The site on the Myxococcia iron-sulfur cluster assembly protein CyaY mixes hydrophobic side chains on β-strands with charged residues and a glycine-containing loop. A binder must cover the nonpolar surface while replacing the hydrogen bonds that nearby polar groups lose when water is displaced. Every structure and binding outcome here comes from computation, not experiment.

The target sequence: MAASKYRERARQTMTAIVSAFDDVDADDVDVEEAGDVIHLRFRGGSRCVINTQSPVEQIWLAGEGRGWHFSYDETHGKWVSDKDSDEELFAVIARITKNAVSIDLTF

The starting binder, a nanobody: QVQLVESGGGLVQAGDSLTLSCAASGRTFSTSSFGWFRQHPGKEREFVASIIVLVDYTYYADSVKGRFTISRDDVKNMVYLQMNSLKPEDTAVYYCAASEPWGDFDDEDDYDYWGQGTQVTVSS

Structure prediction before any mutation:
């Protein structure tokens, strides 16, 4: 039953990521969702990719030449990086987006 | 366990193109990444390009952006580096590497498997 809790939580999280770009001009950020993967393509050519990893109950992110593996922190209600302590999923996406196209995301 | 064998190196002239191949054998996963690194004479190995198998995410060193393209053929278990507009500064031994799961792409310490290298020499 842990897999179904993770699956619903990850689904909600991936939906929230896509929705954060609803008001962002597609010329600045092209957002593509395909299965369990979100592709962000920024003006200037850089990219960020977010995907679910059900076997380890994580969400993985590639961007700025780095990789993050996030696990859900039940105590604080957020996805936290297992490699770079104190990094949270939405904050990383917001930082990458700000660096790439100078847009402030709100989740 | 993954084994990697590079091929396609050689001597070319500045402005030429060359394609490097990396044959991967053994078990690979959708969470794998493949990378190309190069080592100039007397220098440490440096990152060139990487690709994640599942999500078609590629990343390039600034020195090769726009000239080099990493790609893969999942049926043949091959990874390629298309090198265009070659310069004498591209002269190096090129290594194919793989990481499982993928991590920081430009950090050679994140790569678990390495080929033997193939020499590319670009004459002026």
């Amino acid at each position: 039953m842990a897999a179904s809790k993770y699956r619903e939580r990850a689904r909600q999280t991936m939906t929230a990521i896509v929705s954060a770009f609803d008001d962002v001009d597609a010329d600045d950020v092209d957002v593509e969702e395909a299965g369990d993967v979100i592709h962000l393509r920024f003006r200037g050519g850089s990219r960020c990719v977010i995907n679910t990893q059900s076997p380890v109950e994580q969400i993985w992110l590639a961007g700025e030449g780095r990789g993050w593996h996030f696990s859900y922190d039940e105590t604080h209600g957020k996805w936290v990086s297992d490699k770079d302590s104190d990094e949270e999923l939405f904050a990383v996406i917001a930082r990458i987006t700000k660096n790439a196209v100078s847009i402030d995301l709100t989740f | 366990q993954v084994q990697l064998v590079e091929s396609g190196g050689g001597l070319v002239q500045a402005g030429d193109s060359l394609t490097l191949s990396c044959a991967a054998s053994g078990r690979t996963f959708s969470t794998s990444s493949f990378g190309w690194f190069r080592q100039h004479p007397g220098k440490e190995r440096e990152f060139v390009a990487s690709i994640i198998v599942l999500v078609d995410y590629t990343y390039y060193a600034d020195s090769v952006k726009g000239r080099f393209t990493i790609s893969r053929d999942d049926v043949k278990n091959m990874v390629y580096l298309q090198m265009n507009s070659l310069k004498p500064e591209d002269t190096a031994v090129y290594y194919c590497a793989a990481s499982e799961p993928w991590g920081d792409f430009d950090d050679e310490d994140d790569y678990d498997y390495w080929g033997q290298g193939t020499q590319v020499t670009v004459s002026s």

Numbering is sequential along each chain, without an antibody scheme. Initially, the binder's CDR2 loop sets Val55 and Tyr57 against target Val49 and its neighbours, while CDR3 residues Pro101, Trp102, Asp104 and Phe105 meet the target stretch from Trp60 to His69. Each mutant is made from the baseline, the best binder so far.

## Mutant 1: F105M

Should the binder carry F105M, its predicted affinity rises. Methionine keeps phenylalanine's backbone hydrogen bond and packing with target Gly65 but loses target Ala62. Binder Gly103 gains a backbone hydrogen bond to target Gly67, while binder Trp102 gives up some packing. The flexible side chain may let CDR3 settle differently. This mutant becomes the baseline.

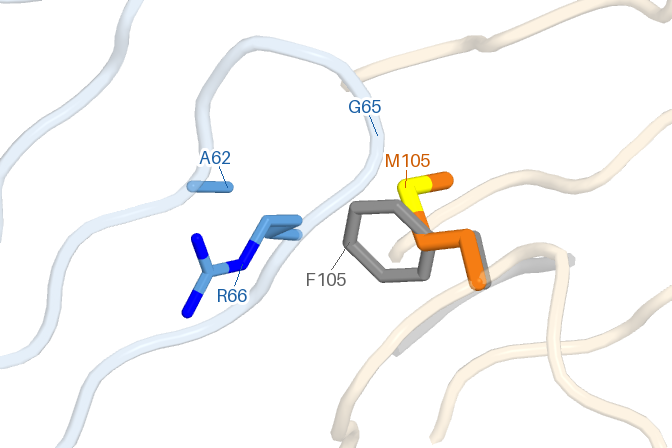
F105M near target Ala62, Gly65 and Arg66, with the old side chain gray, the new one orange and target residues blue. Dashes in these pictures mark polar contacts in a single prediction; the text goes by what most predictions agree on, which may be fewer bonds.

## Mutant 2: W102Y

Benchmarked against the baseline, W102Y ranks about equally for predicted binding. Tyrosine preserves the packing on target Trp60 and the backbone hydrogen bond to target His69, and also touches target Gly67. A smaller aromatic ring apparently suffices but offers no advantage, so tryptophan stays.

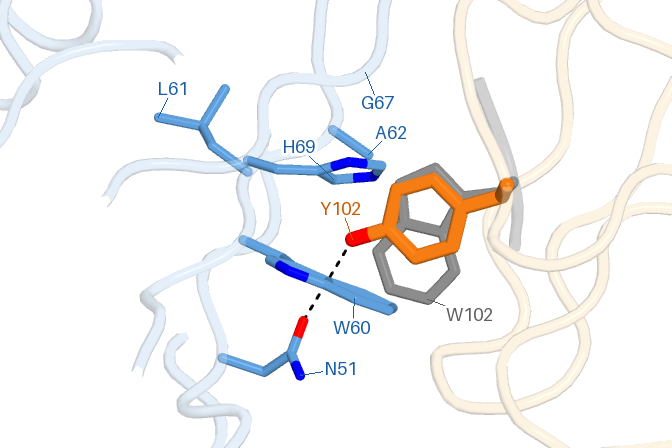
W102Y near target Trp60, Gly67 and His69.

## Mutant 3: Y57R and D104T

Y57R with D104T is predicted to make a far looser binder. In the baseline, Tyr57 lies against target Arg47, Val49 and Ala62, and Asp104 forms a salt bridge with target Lys83. Adding positive charge and removing negative charge near these basic residues may be costly, but the mutant cannot be placed reliably.

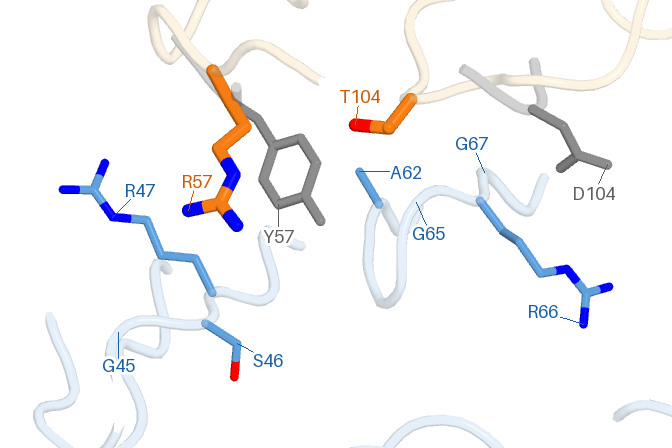
Y57R and D104T near target Arg47, Arg66 and Gly67.

## Mutant 4: D104S and M105F

Per the model, D104S with M105F probably impairs recognition severely, and no dependable pose emerges. Serine cannot reproduce aspartate's salt bridge to target Lys83. The starting binder accommodates Phe105, which casts suspicion on the serine, although the reversion may contribute.

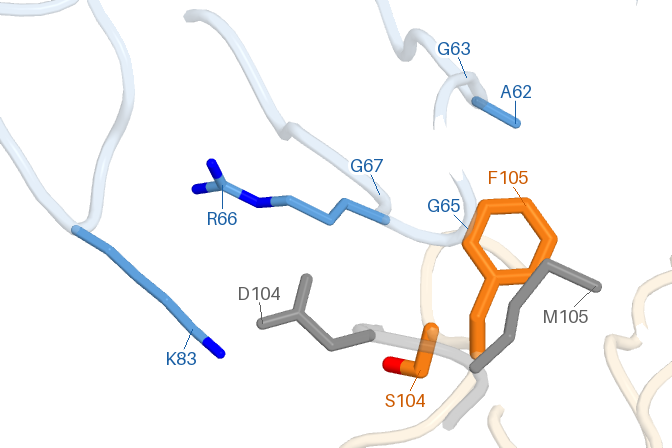
D104S and M105F near target Gly65, Arg66 and Lys83.

## Mutant 5: L54V and D104G

The L54V and D104G mutant shows much poorer predicted binding. In CDR2, Val54 loses leucine's faint contact with target Asn51 and Gln53. Binder Gly104 only grazes target Trp60, surrendering aspartate's hold on target Arg66, Gly67 and Lys83, plausibly the greater loss.

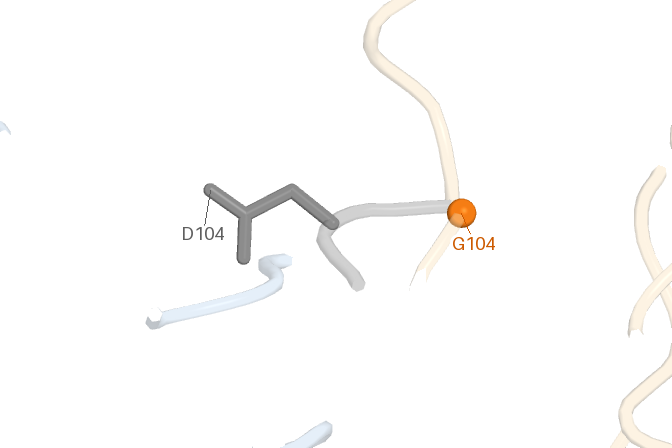
D104G, with the old binder laid onto the new pose.

## Mutant 6: L54E and M105H

The binder bearing L54E and M105H is expected to engage less tightly than the baseline. Its Glu54 gains hydrogen bonds to target Asn51 and Gln53, and its His105 retains methionine's contacts. However, binder Thr31 and Val55 lose packing, and the Gly103 backbone bond to target Gly67 disappears. New hydrogen bonds need not repay losses elsewhere.

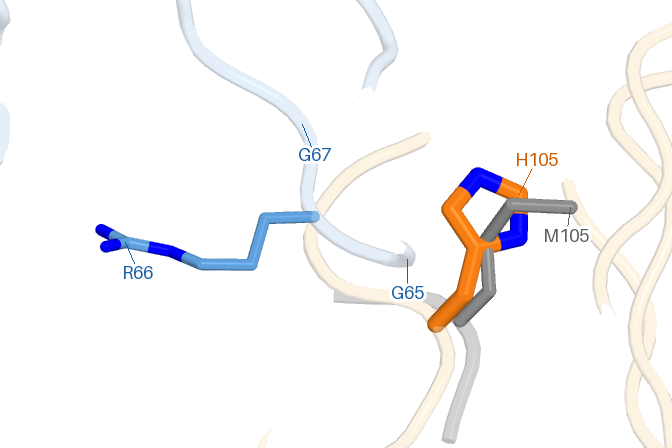
M105H near target Gly65, Arg66 and Gly67.

## Mutant 7: V53W and G103H

Should the binder carry V53W and G103H, its modelled affinity rises. Where glycine offers only backbone, His103 bonds to the target Gly67 backbone, rests against target His69 and Lys83, and hydrogen-bonds to that lysine. Binder Trp102 also packs more broadly. Neither residue at CDR2 position 53 holds a steady contact, though an indirect contribution remains possible. Both mutations enter the baseline.

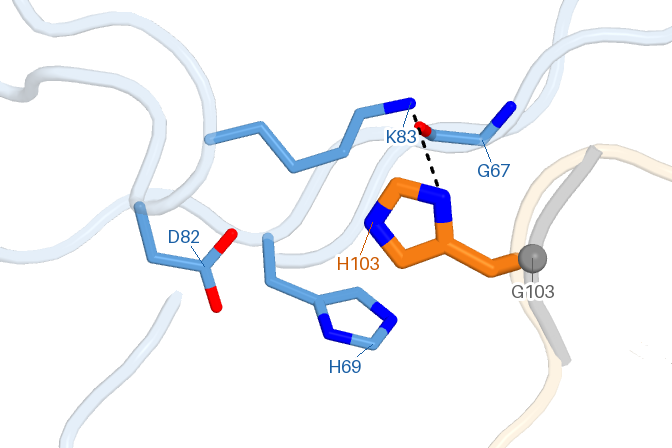
G103H near target Gly67, His69 and Lys83.

## Mutant 8: Y57I and P101L

Against this baseline, Y57I with P101L ranks far lower for predicted binding, and its placement is uncertain. Binder Tyr57 hydrogen-bonds to the backbone of target Glu64 and Gly65, while Pro101 rests on target Trp60 and His69. Isoleucine lacks tyrosine's ring and hydroxyl, and leucine lacks proline's rigidity; either change could matter.

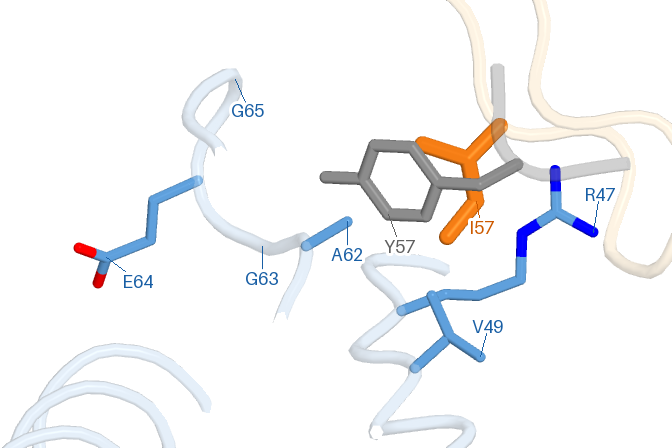
Y57I near target Arg47, Val49, Glu64 and Gly65.

## Mutant 9: P101L and D104S

P101L with D104S likely makes a much looser binder, by the model's estimate. Leucine keeps proline's packing partners, but serine only brushes target Gly65 and Arg66, losing aspartate's salt bridge and hydrogen bond. Binder Trp102 and His103 also lose hydrogen bonds, suggesting that the disturbance spreads along CDR3.

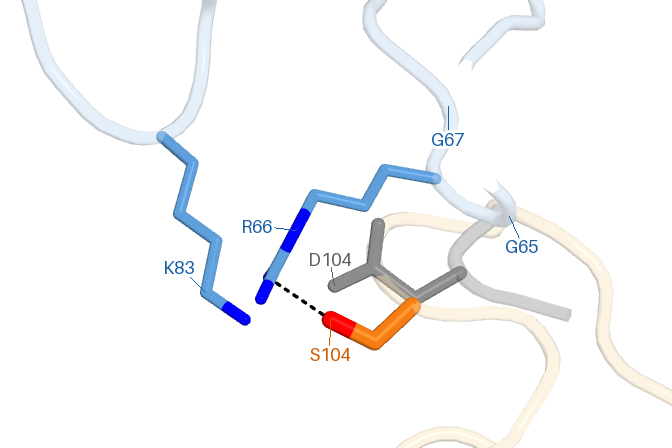
D104S near target Gly65, Arg66, Gly67 and Lys83.

## Mutant 10: W102S and H103G

Per the model, W102S with H103G probably impairs recognition. Serine leaves tryptophan's patch around target Trp60 for target Trp68, His69 and Lys83, and glycine keeps only a backbone bond. Binder Asp104 gains a salt bridge to target Arg66 but loses its bond to target Gly67. The smaller residues may cover too little surface.

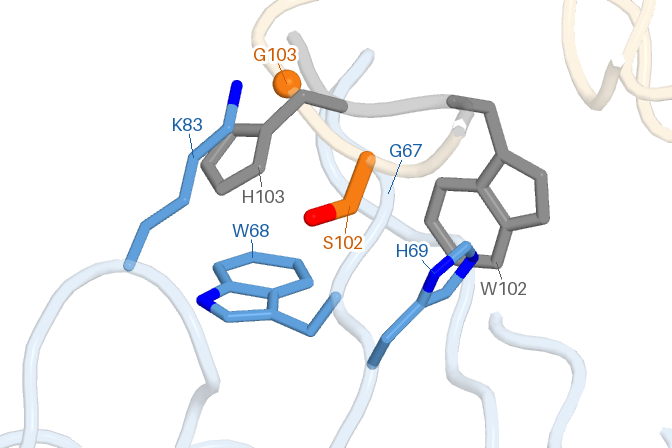
W102S and H103G near target Trp68, His69 and Lys83, with the old binder laid onto the new pose.

## Mutant 11: D56S and Y57R

The D56S and Y57R mutant shows far poorer computed binding, with no trustworthy pose. Both original residues contact target Arg47, aspartate through a backbone hydrogen bond and tyrosine through packing. A more positive CDR2 may repel that arginine.

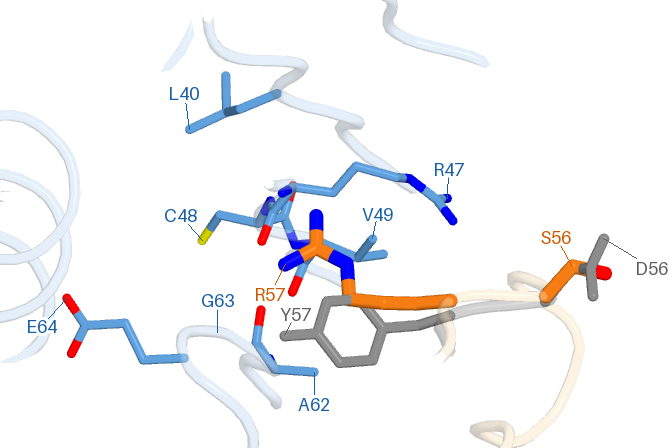
D56S and Y57R near target Arg47 and Val49, with the mutant laid onto the earlier design's pose.

## Mutant 12: D56E and D104I

The binder bearing D56E and D104I is predicted to engage far less tightly, and its contacts cannot be assigned with confidence. Glutamate preserves the charge at binder position 56, whereas isoleucine replaces the partner of target Lys83 with hydrocarbon, chemically the harsher change.

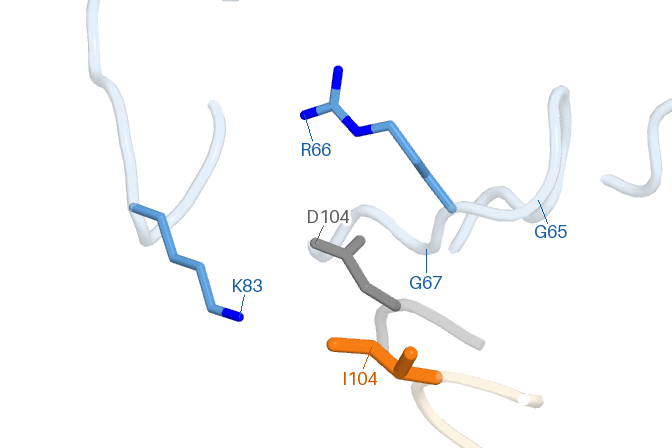
D104I near target Arg66, Gly67 and Lys83.

## Mutant 13: Y59F and D104E

Should the binder carry Y59F and D104E, its predicted affinity falls sharply. In CDR2, Phe59 keeps target Gly65 but loses target Glu64. Binder Glu104 remains acidic, yet merely skims aspartate's partners, and the Met105 backbone bond to target Gly65 vanishes. An extra methylene may misplace the carboxylate.

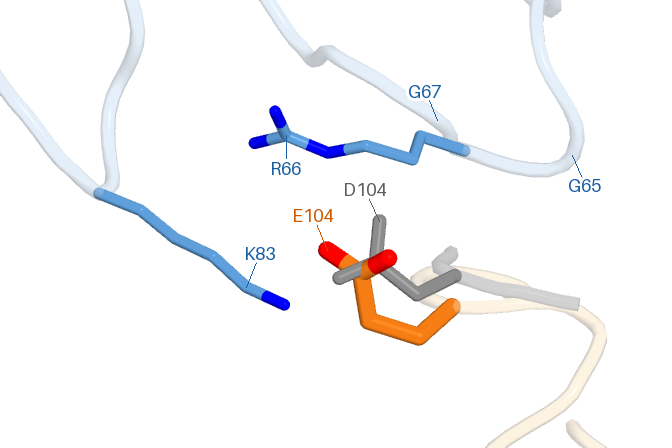
D104E near target Gly65, Arg66, Gly67 and Lys83.

## Mutant 14: P101K and H103V

Benchmarked against the baseline, P101K with H103V ranks higher for predicted binding. Lysine keeps proline's packing on target Trp60 and His69, perhaps through its hydrocarbon stem. Valine sheds histidine's side-chain contacts and pairs backbone to backbone with target Gly67. Binder Asp104 adds a salt bridge to target Arg66, and binder Val55 a backbone bond to target Arg47. Neither mutation can be credited alone, and both enter the baseline.

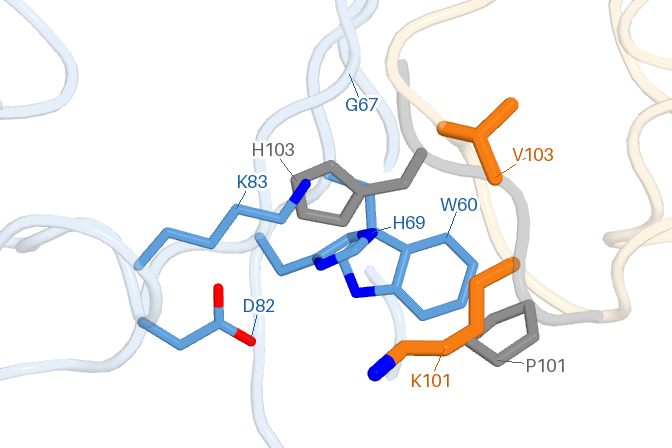
P101K and H103V near target Trp60, Gly67 and His69.

## Mutant 15: V103L and D104G

V103L with D104G is expected to make a far looser binder, for which no convincing arrangement appears. Leucine could in principle keep valine's backbone bond, but glycine has no carboxylate for target Arg66 and Lys83.

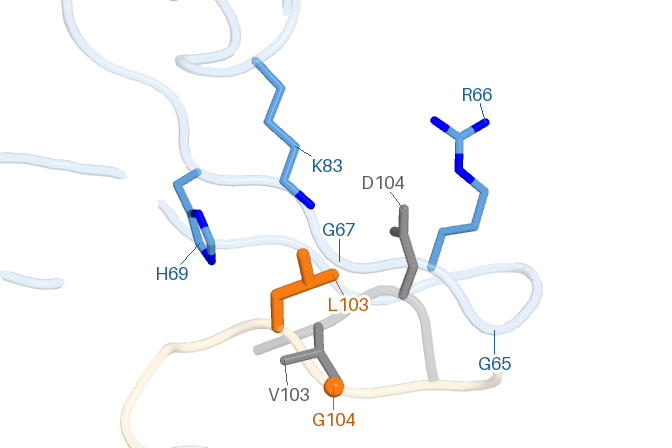
V103L and D104G near target Arg66, Gly67 and Lys83, with the mutant laid onto the earlier design's pose.

## Mutant 16: D104A

Per the model, D104A probably impairs recognition severely. Alanine makes no lasting contact, forfeiting the salt bridges to target Arg66 and Lys83 and the hydrogen bond to target Gly67. Binder Val103 loses its backbone bond too. This single mutation isolates aspartate's importance and suggests that it anchors the loop.

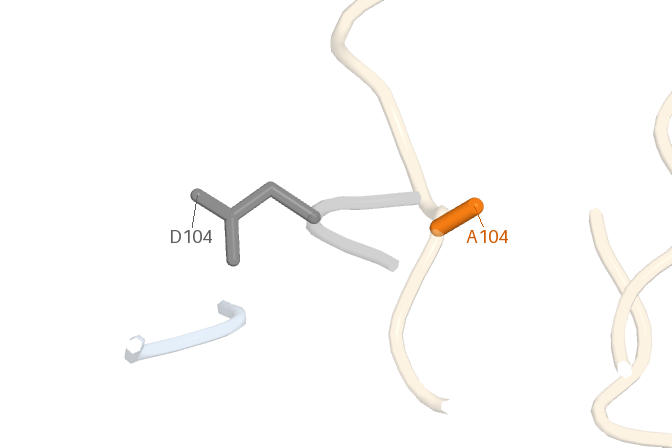
D104A, with the old binder laid onto the new pose.

## What the predictions favor

The best design is mutant 14, carrying V53W, P101K, G103V and F105M relative to the start. Its predicted binding is far better than the starting binder's, and its interface is confidently modelled.

Its sequence: QVQLVESGGGLVQAGDSLTLSCAASGRTFSTSSFGWFRQHPGKEREFVASIIWLVDYTYYADSVKGRFTISRDDVKNMVYLQMNSLKPEDTAVYYCAASEKWVDMDDEDDYDYWGQGTQVTVSS

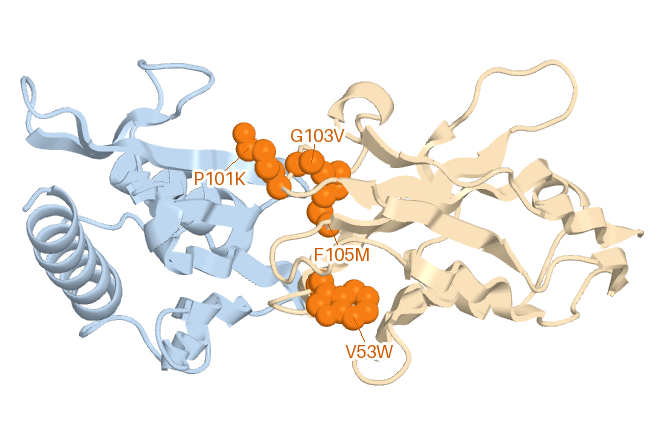
The final complex, with the target pale blue, the binder pale orange and side chains that differ from the start as orange spheres.

Above all, the predictions favor aspartate at binder position 104, engaging target Arg66, Lys83 and the Gly67 backbone. Every mutant replacing it fares far worse, even one with glutamate. Flanking it, binder Val103 and Met105 pair their backbones with target Gly67 and Gly65, and methionine outperforms phenylalanine. Binder position 102 suits an aromatic ring against target Trp60, while position 101 accommodates proline or lysine.

In CDR2, the predictions favor keeping hydrophobic Val55 on target Val37 and Val49, and Tyr57 and Tyr59 beside target Glu64 and Gly65. They discourage arginine or isoleucine at binder position 57 and shrinking positions 102 and 103 together, although those warnings rest on paired mutations.